Fitting a minibinder to a rhodanese-like domain

A surface that mixes arginines with nonpolar side chains and exposed backbone poses a chemical problem. Covering the nonpolar parts is favorable, but any charged or polar group that loses its water needs a new partner. The site considered here, on a rhodanese-like domain-containing protein from Paracoccaceae, is such a surface. All structures and binding outcomes here are computed, not measured.

The target sequence is: MKKRVLAVATLFLMSIAAAWAETPILSAPDAKQQIEAGELILLDIRTPQEWRETGLAKGAWPVSMHSRDFGTRLQAILAVYPPEQIALICAVGGRTGRVTAILEQNGIAGIVDVSEGMMGNRRGPGWIKRGLDVVTLDEAQAAYDDASANW

The starting design, a helical minibinder of 69 residues, is: MLVELSEEDFRRFLEAFERFVRRALELRARGVSDEEILERAYEELEKSGDPNAGRAYIALQFYLEALSR

This is the structural model for those sequences.
């Protein structure tokens, strides 16, 4: 009982007075450039099935918003990287738009939205159709495990 | 930090969270994985424009994580 109340209270304690700032947006090519420069951490928040079906953007970490550990993993990442160095990608931009809005409402502004996604939408053709590099889930997981080993 | 949620927003959050938890526990009792439970919860969230449902979805994640430890 106390652990459940503490978990909910922890989520709410991350809230600050909202300043309505525009969510930063990057195109997939710009995100790729910043990842290669070591300036951006990219999280793929899709399901594991989607990761297996398409692979992940090269340099992305598999951190599903459909996993019970999403909040815990995001908190750990935020302890190491400022929000403006963290970007989210999903399939078509719906999920990343929802997550960034939730985070902003809870006092975490500046997380970047790669809003054209892996599969594309009206903002752009997406990571895959643009021909940007894709890796397997195993490769992405290994990179994430390696990056997080010293946290 | 409850100071930043109106009384109505907090009530809507609690209603959404209670429904999510009740449904999650029913599904867990039937052997449904937490991943599938959260996928179904996101489908419900996707139909809603209420920010309090979004907060409740994240709270549900932490709740299920706590149950798993």
């Amino acid at each position: 009982m106390k652990k459940r109340v503490l978990a909910v209270a922890t989520l709410f304690l991350m809230s600050i007075a909202a300043a309505w700032a525009e969510t930063p947006i990057l195109s997939a090519p710009d995100a790729k450039q910043q990842i290669e420069a070591g300036e951006l951490i990219l999280l793929d928040i899709r399901t594991p099935q989607e990761w297996r079906e398409t692979g992940l953007a090269k340099g992305a970490w598999p951190v599903s918003m459909h996993s019970r550990d999403f909040g815990t993993r995001l908190q750990a990442i935020l302890a190491v990287y400022p929000p403006e160095q963290i970007a989210l990608i999903c399939a078509v931009g719906g999920r990343t738009g929802r997550v960034t809005a939730i985070l902003e409402q809870n006092g975490i502004a500046g997380i970047v939205d790669v809003s054209e996604g892996m599969m594309g939408n009206r903002r752009g053709p997406g990571w895959i159709k643009r021909g940007l590099d894709v890796v397997t889930l195993d490769e992405a997981q290994a990179a994430y495990d390696d990056a997080s080993a010293n946290w | 930090m409850l100071v930043e949620l109106s009384e109505e927003d907090f009530r809507r959050f609690l209603e959404a969270f209670e429904r999510f938890v009740r449904r999650a526990l029913e599904l867990r009792a039937r052997g449904v994985s937490d991943e599938e439970i959260l996928e179904r919860a996101y489908e419900e969230l996707e139909k809603s424009g209420d920010p309090n449902a979004g907060r409740a979805y994240i709270a549900l994640q932490f709740y299920l994580e706590a149950l798993s430890r």

Each trial mutates the working design, meaning the best binder so far, and is compared with it. Mutations carry forward only when they improve the prediction.

Trial 1 is E39M, and the predicted call is no real difference. On helix 2, glutamate and methionine both rest against target T47 and H66, which suggests that this contact does not depend on charge.

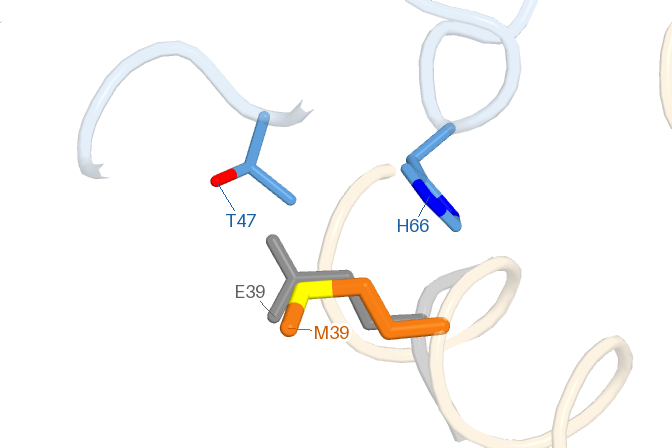
E39M beside target T47 and H66, with the old side chain gray, the new one orange and target residues blue. Here and below, any dashes link polar atoms that lie close in one sampled model; the text follows the consensus of the predictions, so the two can differ.

Under F62L, in trial 2, the interface is predicted to become far weaker. The phenylalanine on helix 3 lies against target G71 and Q75, while the leucine variant cannot be placed reliably. Glycine leaves a helix surface exposed, and a flat ring may cover it better than a branched chain.

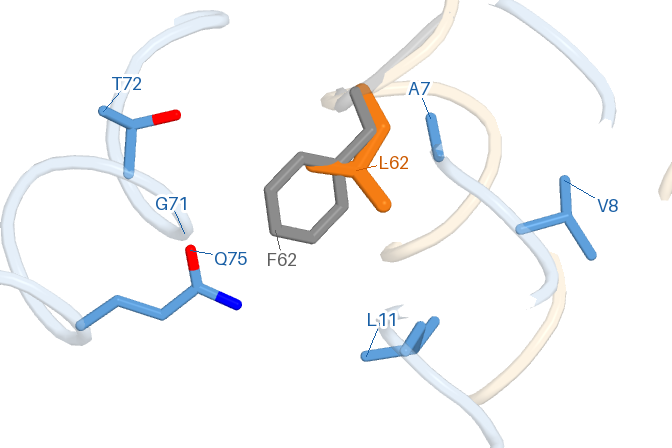
F62L laid onto the earlier pose, near target G71, T72 and Q75.

In trial 3, the modelled interface for L45A is likely far worse than that of the working design. This helix 2 leucine packs against target R98 and hydrogen-bonds to it through the backbone. Alanine has the same backbone yet yields no dependable bound arrangement, so the side chain's bulk probably matters.

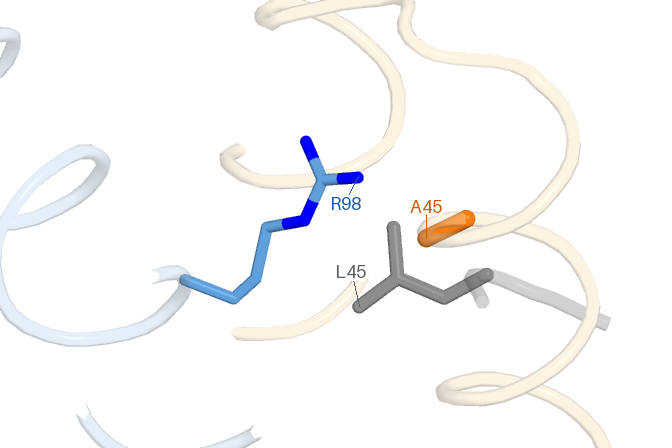
L45A beside target R98.

Trial 4 is F62M, and the predicted call is worse. Methionine keeps no steady hold where the ring meets target G71 and Q75. Binder Q61 gains a hydrogen bond to the backbone of target S67, but binder P51, I58 and Q61 each lose packing. The ring may help seat helix 3 as a whole.

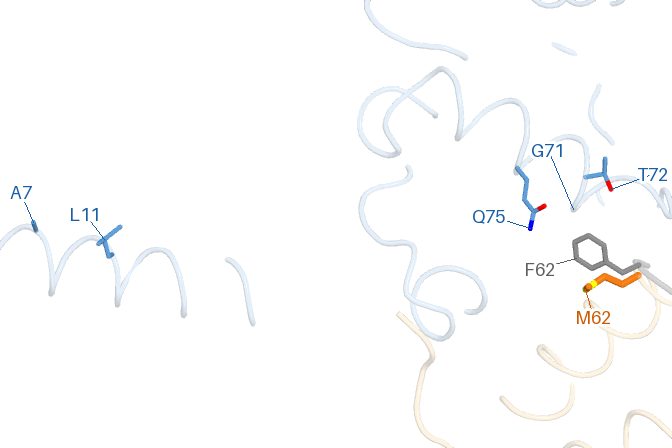
F62M near target G71, T72 and Q75.

Under D34Q, in trial 5, binding is expected to become far weaker. The aspartate on helix 2 forms a salt bridge with target R68. Neutral glutamine cannot supply that charge pairing, a plausible reason why the variant has no convincing placement.

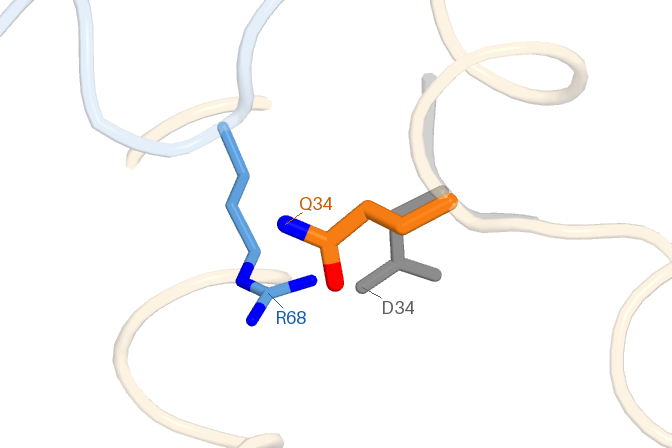
D34Q laid onto the earlier pose, beside target R68.

In trial 6, the computed interface for F13H is likely far worse than the working design's. This helix 1 phenylalanine has no steady target contact, so contacts do not explain why histidine leaves the docking uncertain. A more polar ring might disturb the binder's own packing.

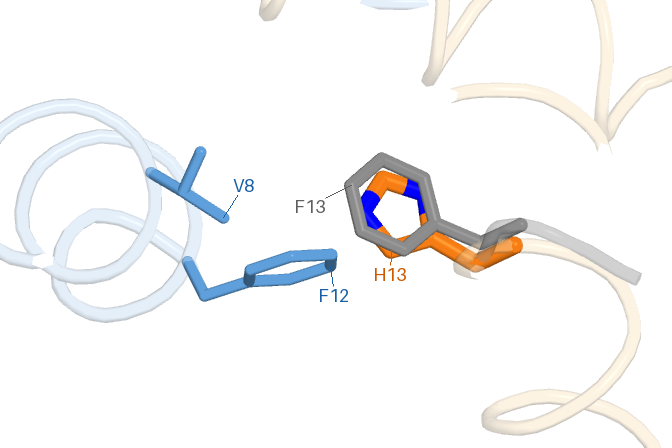
F13H laid onto the earlier pose, with target V8 and F12.

Trial 7 is L5Y, and the predicted call is far worse. Neither residue at this loop position holds the target steadily. Elsewhere, binder I58 gains packing with target I102, while binder S48 and P51 lose target R98 and Q105 respectively. The larger side chain seems to act indirectly.

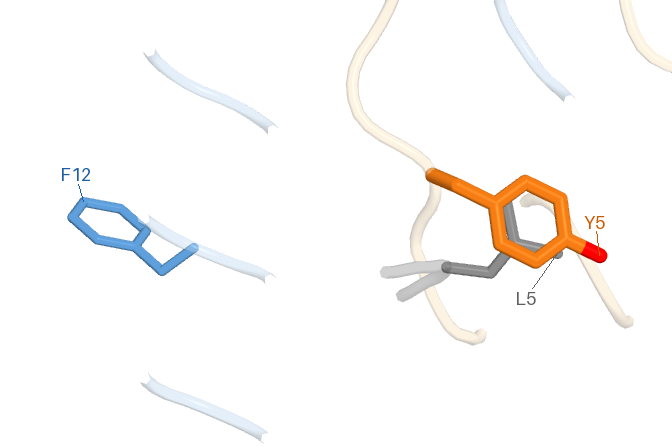
L5Y with target F12.

Under E39M, L45M and I58F together, in trial 8, the interface is predicted to become stronger. Binder M39 keeps target T47 and H66, M45 keeps target R98, and F58 on helix 3 keeps target F70. Both M45 and F58 now also reach target I102. This added nonpolar contact plausibly outweighs two losses, binder E35 from target P48 and binder S48 from target R98, although no single mutation can be credited. All three enter the working design.

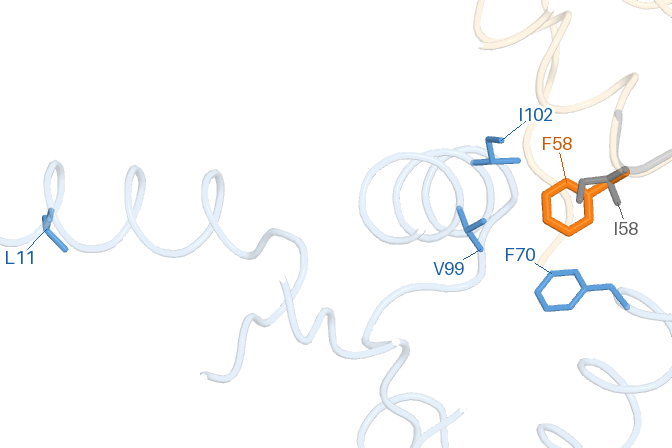
I58F among target L11, F70, V99 and I102.

In trial 9, the modelled interface for P51H is likely about equal to that of the working design. Proline and histidine, early in helix 3, both lean on target Q105, a contact that appears to tolerate either ring. Proline stays.

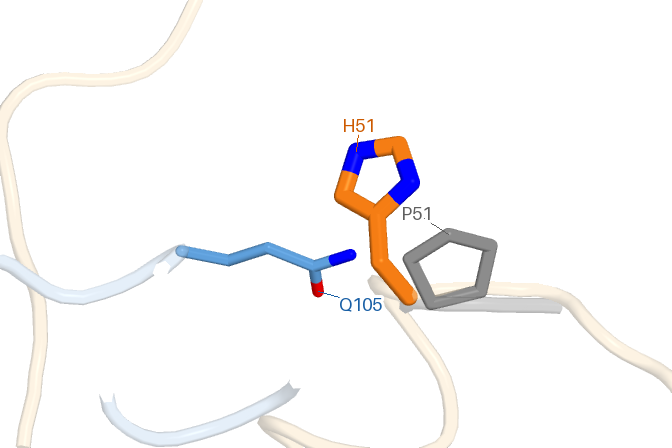
P51H beside target Q105.

Trial 10 is R55P, and the predicted call is worse. The helix 3 arginine packs against target N106 and hydrogen-bonds to it, whereas proline only grazes target I102 and N106. Binder V3 and P51 also lose their packing, though binder E35 regains target P48. Lacking a backbone NH, proline may distort the helix as well.

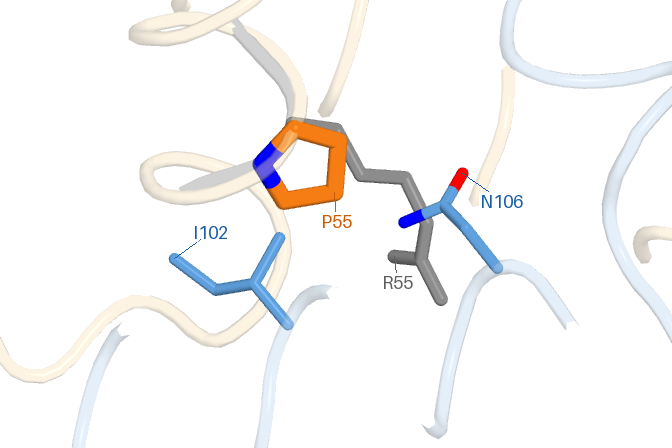
R55P near target I102 and N106, with the old binder laid onto the new pose.

Under E35Q, L38S and Y42L, in trial 11, binding is expected to become far weaker. On helix 2, E35 only brushes the target, but L38 covers target H66, S67 and R68, and Y42 covers target M65, H66 and R95. The variant has no trustworthy placement. Shrinking two packing residues is the probable cause, but their effects cannot be separated.

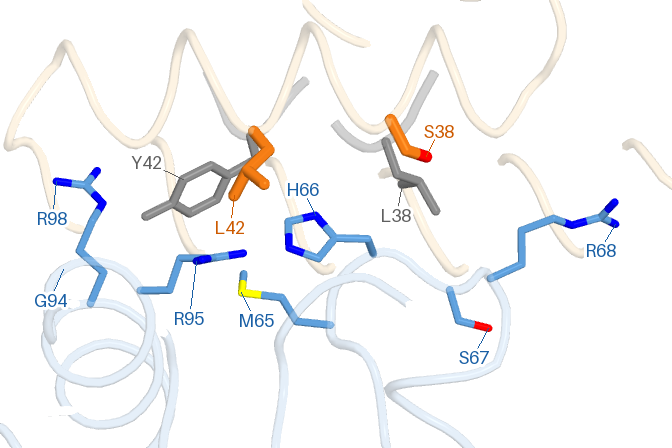
Y42L and L38S near target M65, H66, S67, R68 and R95.

In trial 12, the computed interface for V3S, E35T and D50E is likely far worse than the working design's. The loop valine lies against target Q105 and N106, and serine loses both. Binder position 35 remains marginal, and loop position 50 has no steady contact either way. The binder shifts, with M45 leaving target I102 and P51 leaving target Q105. Any of the three mutations could contribute.

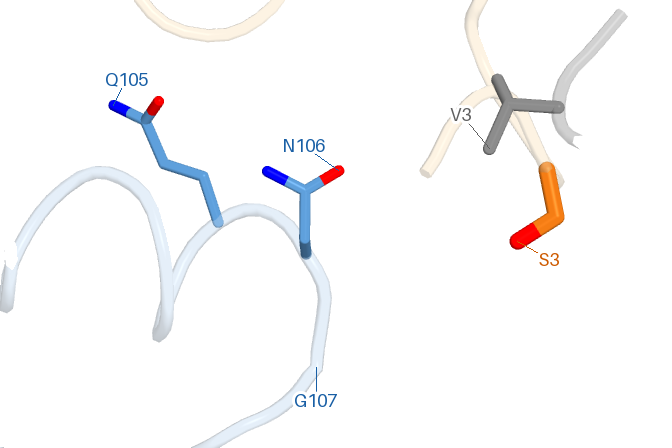
V3S near target Q105, N106 and G107.

Trial 13 combines M45D, P51Q and S68E, and the predicted call is far worse. Binder D45 gains a salt bridge with target R98, and Q51 a hydrogen bond with target Q105. However, methionine's packing against target R98 and I102 disappears, as does the helix 3 serine's hydrogen bond to target R68. The new polar pairings apparently cannot repay those losses.

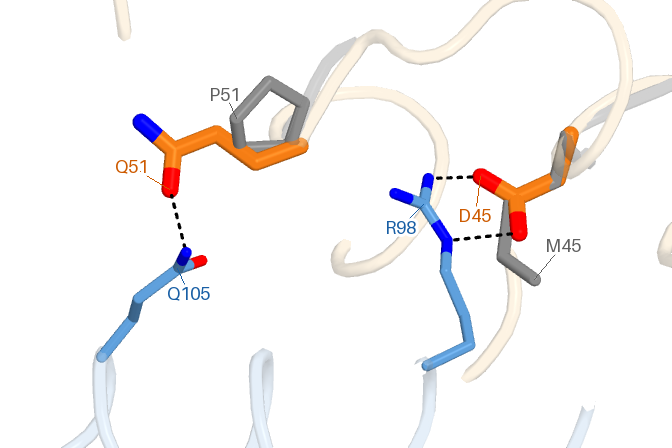
M45D and P51Q beside target R98 and Q105, with the old binder laid onto the new pose.

Under L38F, in trial 14, the interface is predicted to become weaker. Like leucine, the ring meets target H66, S67 and R68. Binder D34 loses packing against target R68, while binder Q61 gains a hydrogen bond to the backbone of target S67. These changes give no clear explanation, though the ring may fit less well.

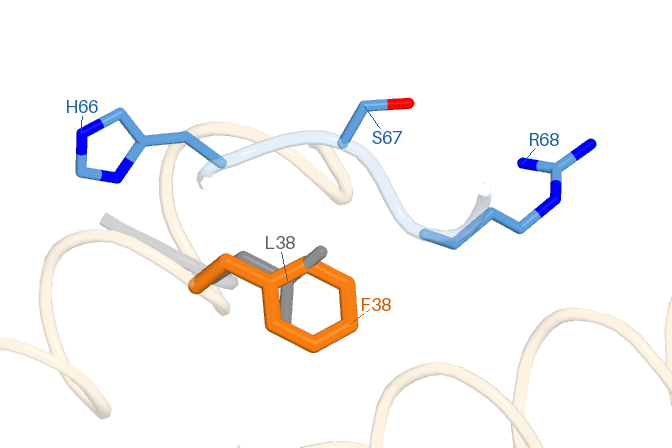
L38F beside target H66, S67 and R68.

In trial 15, the modelled interface for E46D is likely better than that of the working design. The helix 2 glutamate hardly reaches target R98, whereas aspartate makes both a salt bridge and a backbone hydrogen bond with it. The charge is unchanged, so the gain probably comes from where the shorter chain holds its carboxylate. E46D is carried forward.

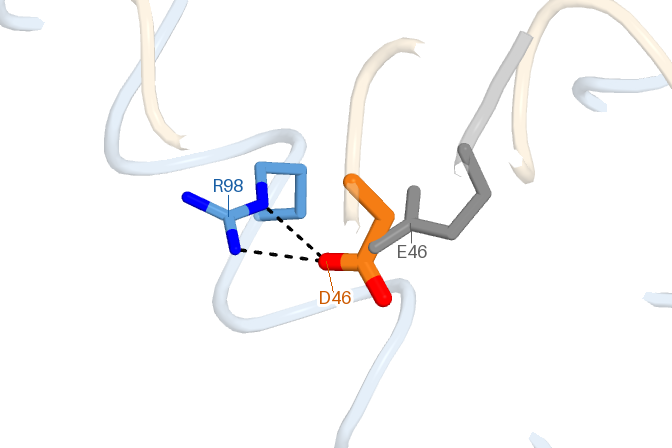
E46D beside target R98.

Trial 16 combines V3E, F62L and E65N, and the predicted call is far worse. Binder position 3 loses target N106, and position 62 loses target G71 and Q75. On helix 3, N65 still meets target R68 and D69 but lacks glutamate's hydrogen bond to target T72. Given its earlier result alone, F62L may be enough to explain the decline.

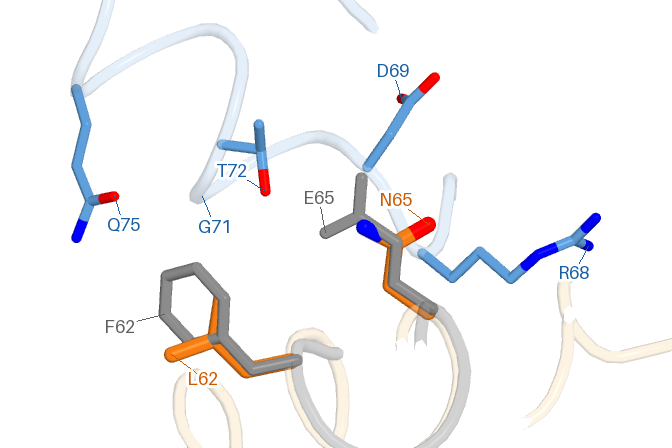
E65N and F62L near target R68, D69, G71, T72 and Q75.

Under Q61H, in trial 17, binding is expected to become stronger. On helix 3, histidine keeps glutamine's hydrogen bond to the backbone of target M65 and its packing against target R68 and F70, but drops the bond to target G71. Binder E35 gains target H66, and binder M39 loses target T47. The contacts leave the gain unexplained, though a rigid ring may cost less to hold in place. Q61H joins the working design.

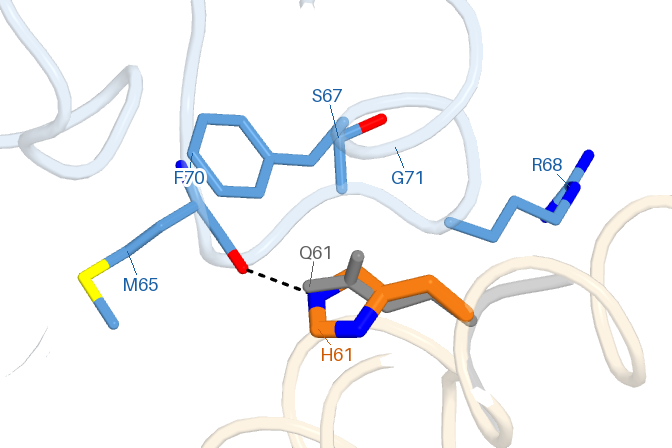
Q61H among target M65, R68, F70 and G71.

In trial 18, the computed interface for L38T is likely worse than the working design's. Threonine trades leucine's packing against target S67 and R68 for contact with target H66 and a hydrogen bond to its backbone. Binder D34 gains packing against target R68, while binder E65 loses it. Since phenylalanine also fares worse, leucine's size and shape seem to suit this spot.

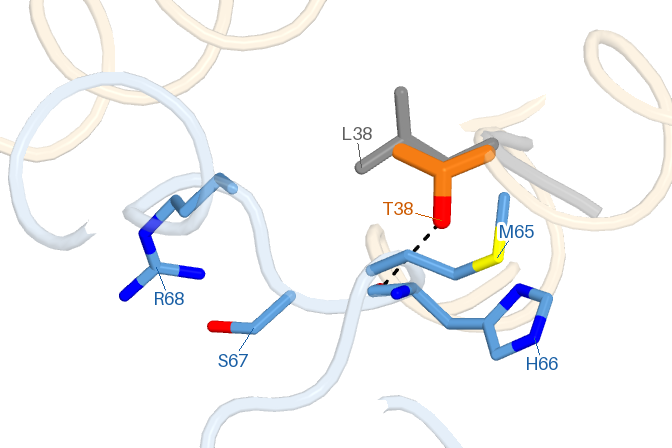
L38T beside target H66, S67 and R68.

Trial 19 is E7N, and the predicted call is no real difference. The helix 1 glutamate only skims target M1, and asparagine makes no steady contact, so little appears to be at stake. Glutamate stays.

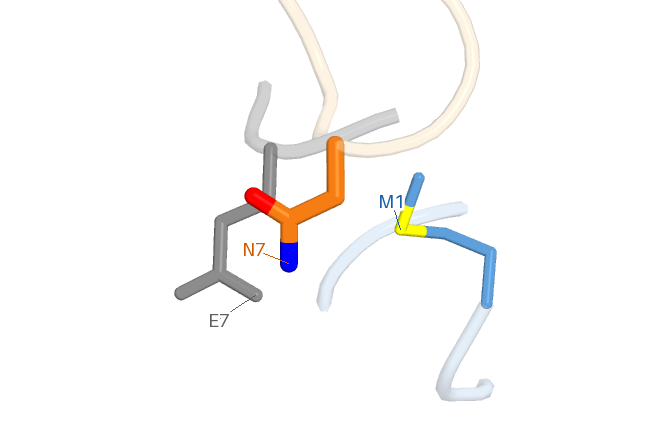
E7N with target M1.

The best design overall carries E39M, L45M, E46D, I58F and Q61H, and its confidently predicted interface ranks far above the start. Its sequence is: MLVELSEEDFRRFLEAFERFVRRALELRARGVSDEEILMRAYEEMDKSGDPNAGRAYFALHFYLEALSR

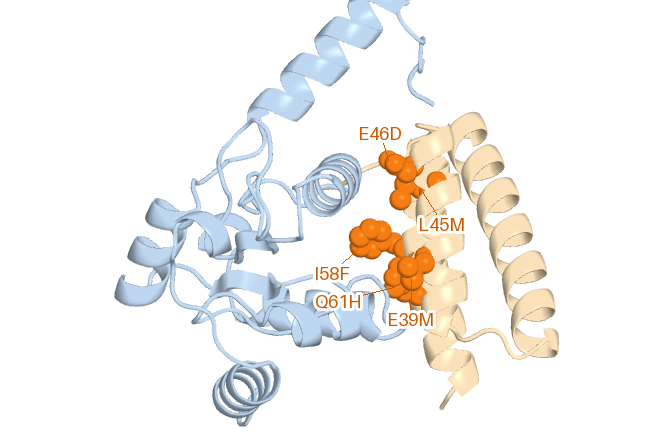
The final complex, with the target pale blue, the binder pale orange and side chains that differ from the start as orange spheres.

The predictions favor a binder that meets target R68 and R98 with both a well-placed acid and nonpolar packing. Binder D34 and L38 do this at R68, supported by L64, E65 and S68. Binder D46, M45 and Y42 do it at R98.

They also favor rings along binder helix 3: F58 against target F70, I102 and L103, F62 over target G71 and Q75, and Y57 and H61 hydrogen-bonding to the backbone of target M65. Binder V3 and R55 hold target N106, while binder positions 7, 39 and 51 tolerate the single replacements tried.

The predictions argue against neutralizing binder D34, exchanging F62 for an aliphatic chain, resizing L38, shrinking position 45 or putting proline at 55. They also warn against disturbing binder L5 and F13, despite their lack of steady target contact, and against giving up nonpolar packing merely to add a hydrogen bond or salt bridge.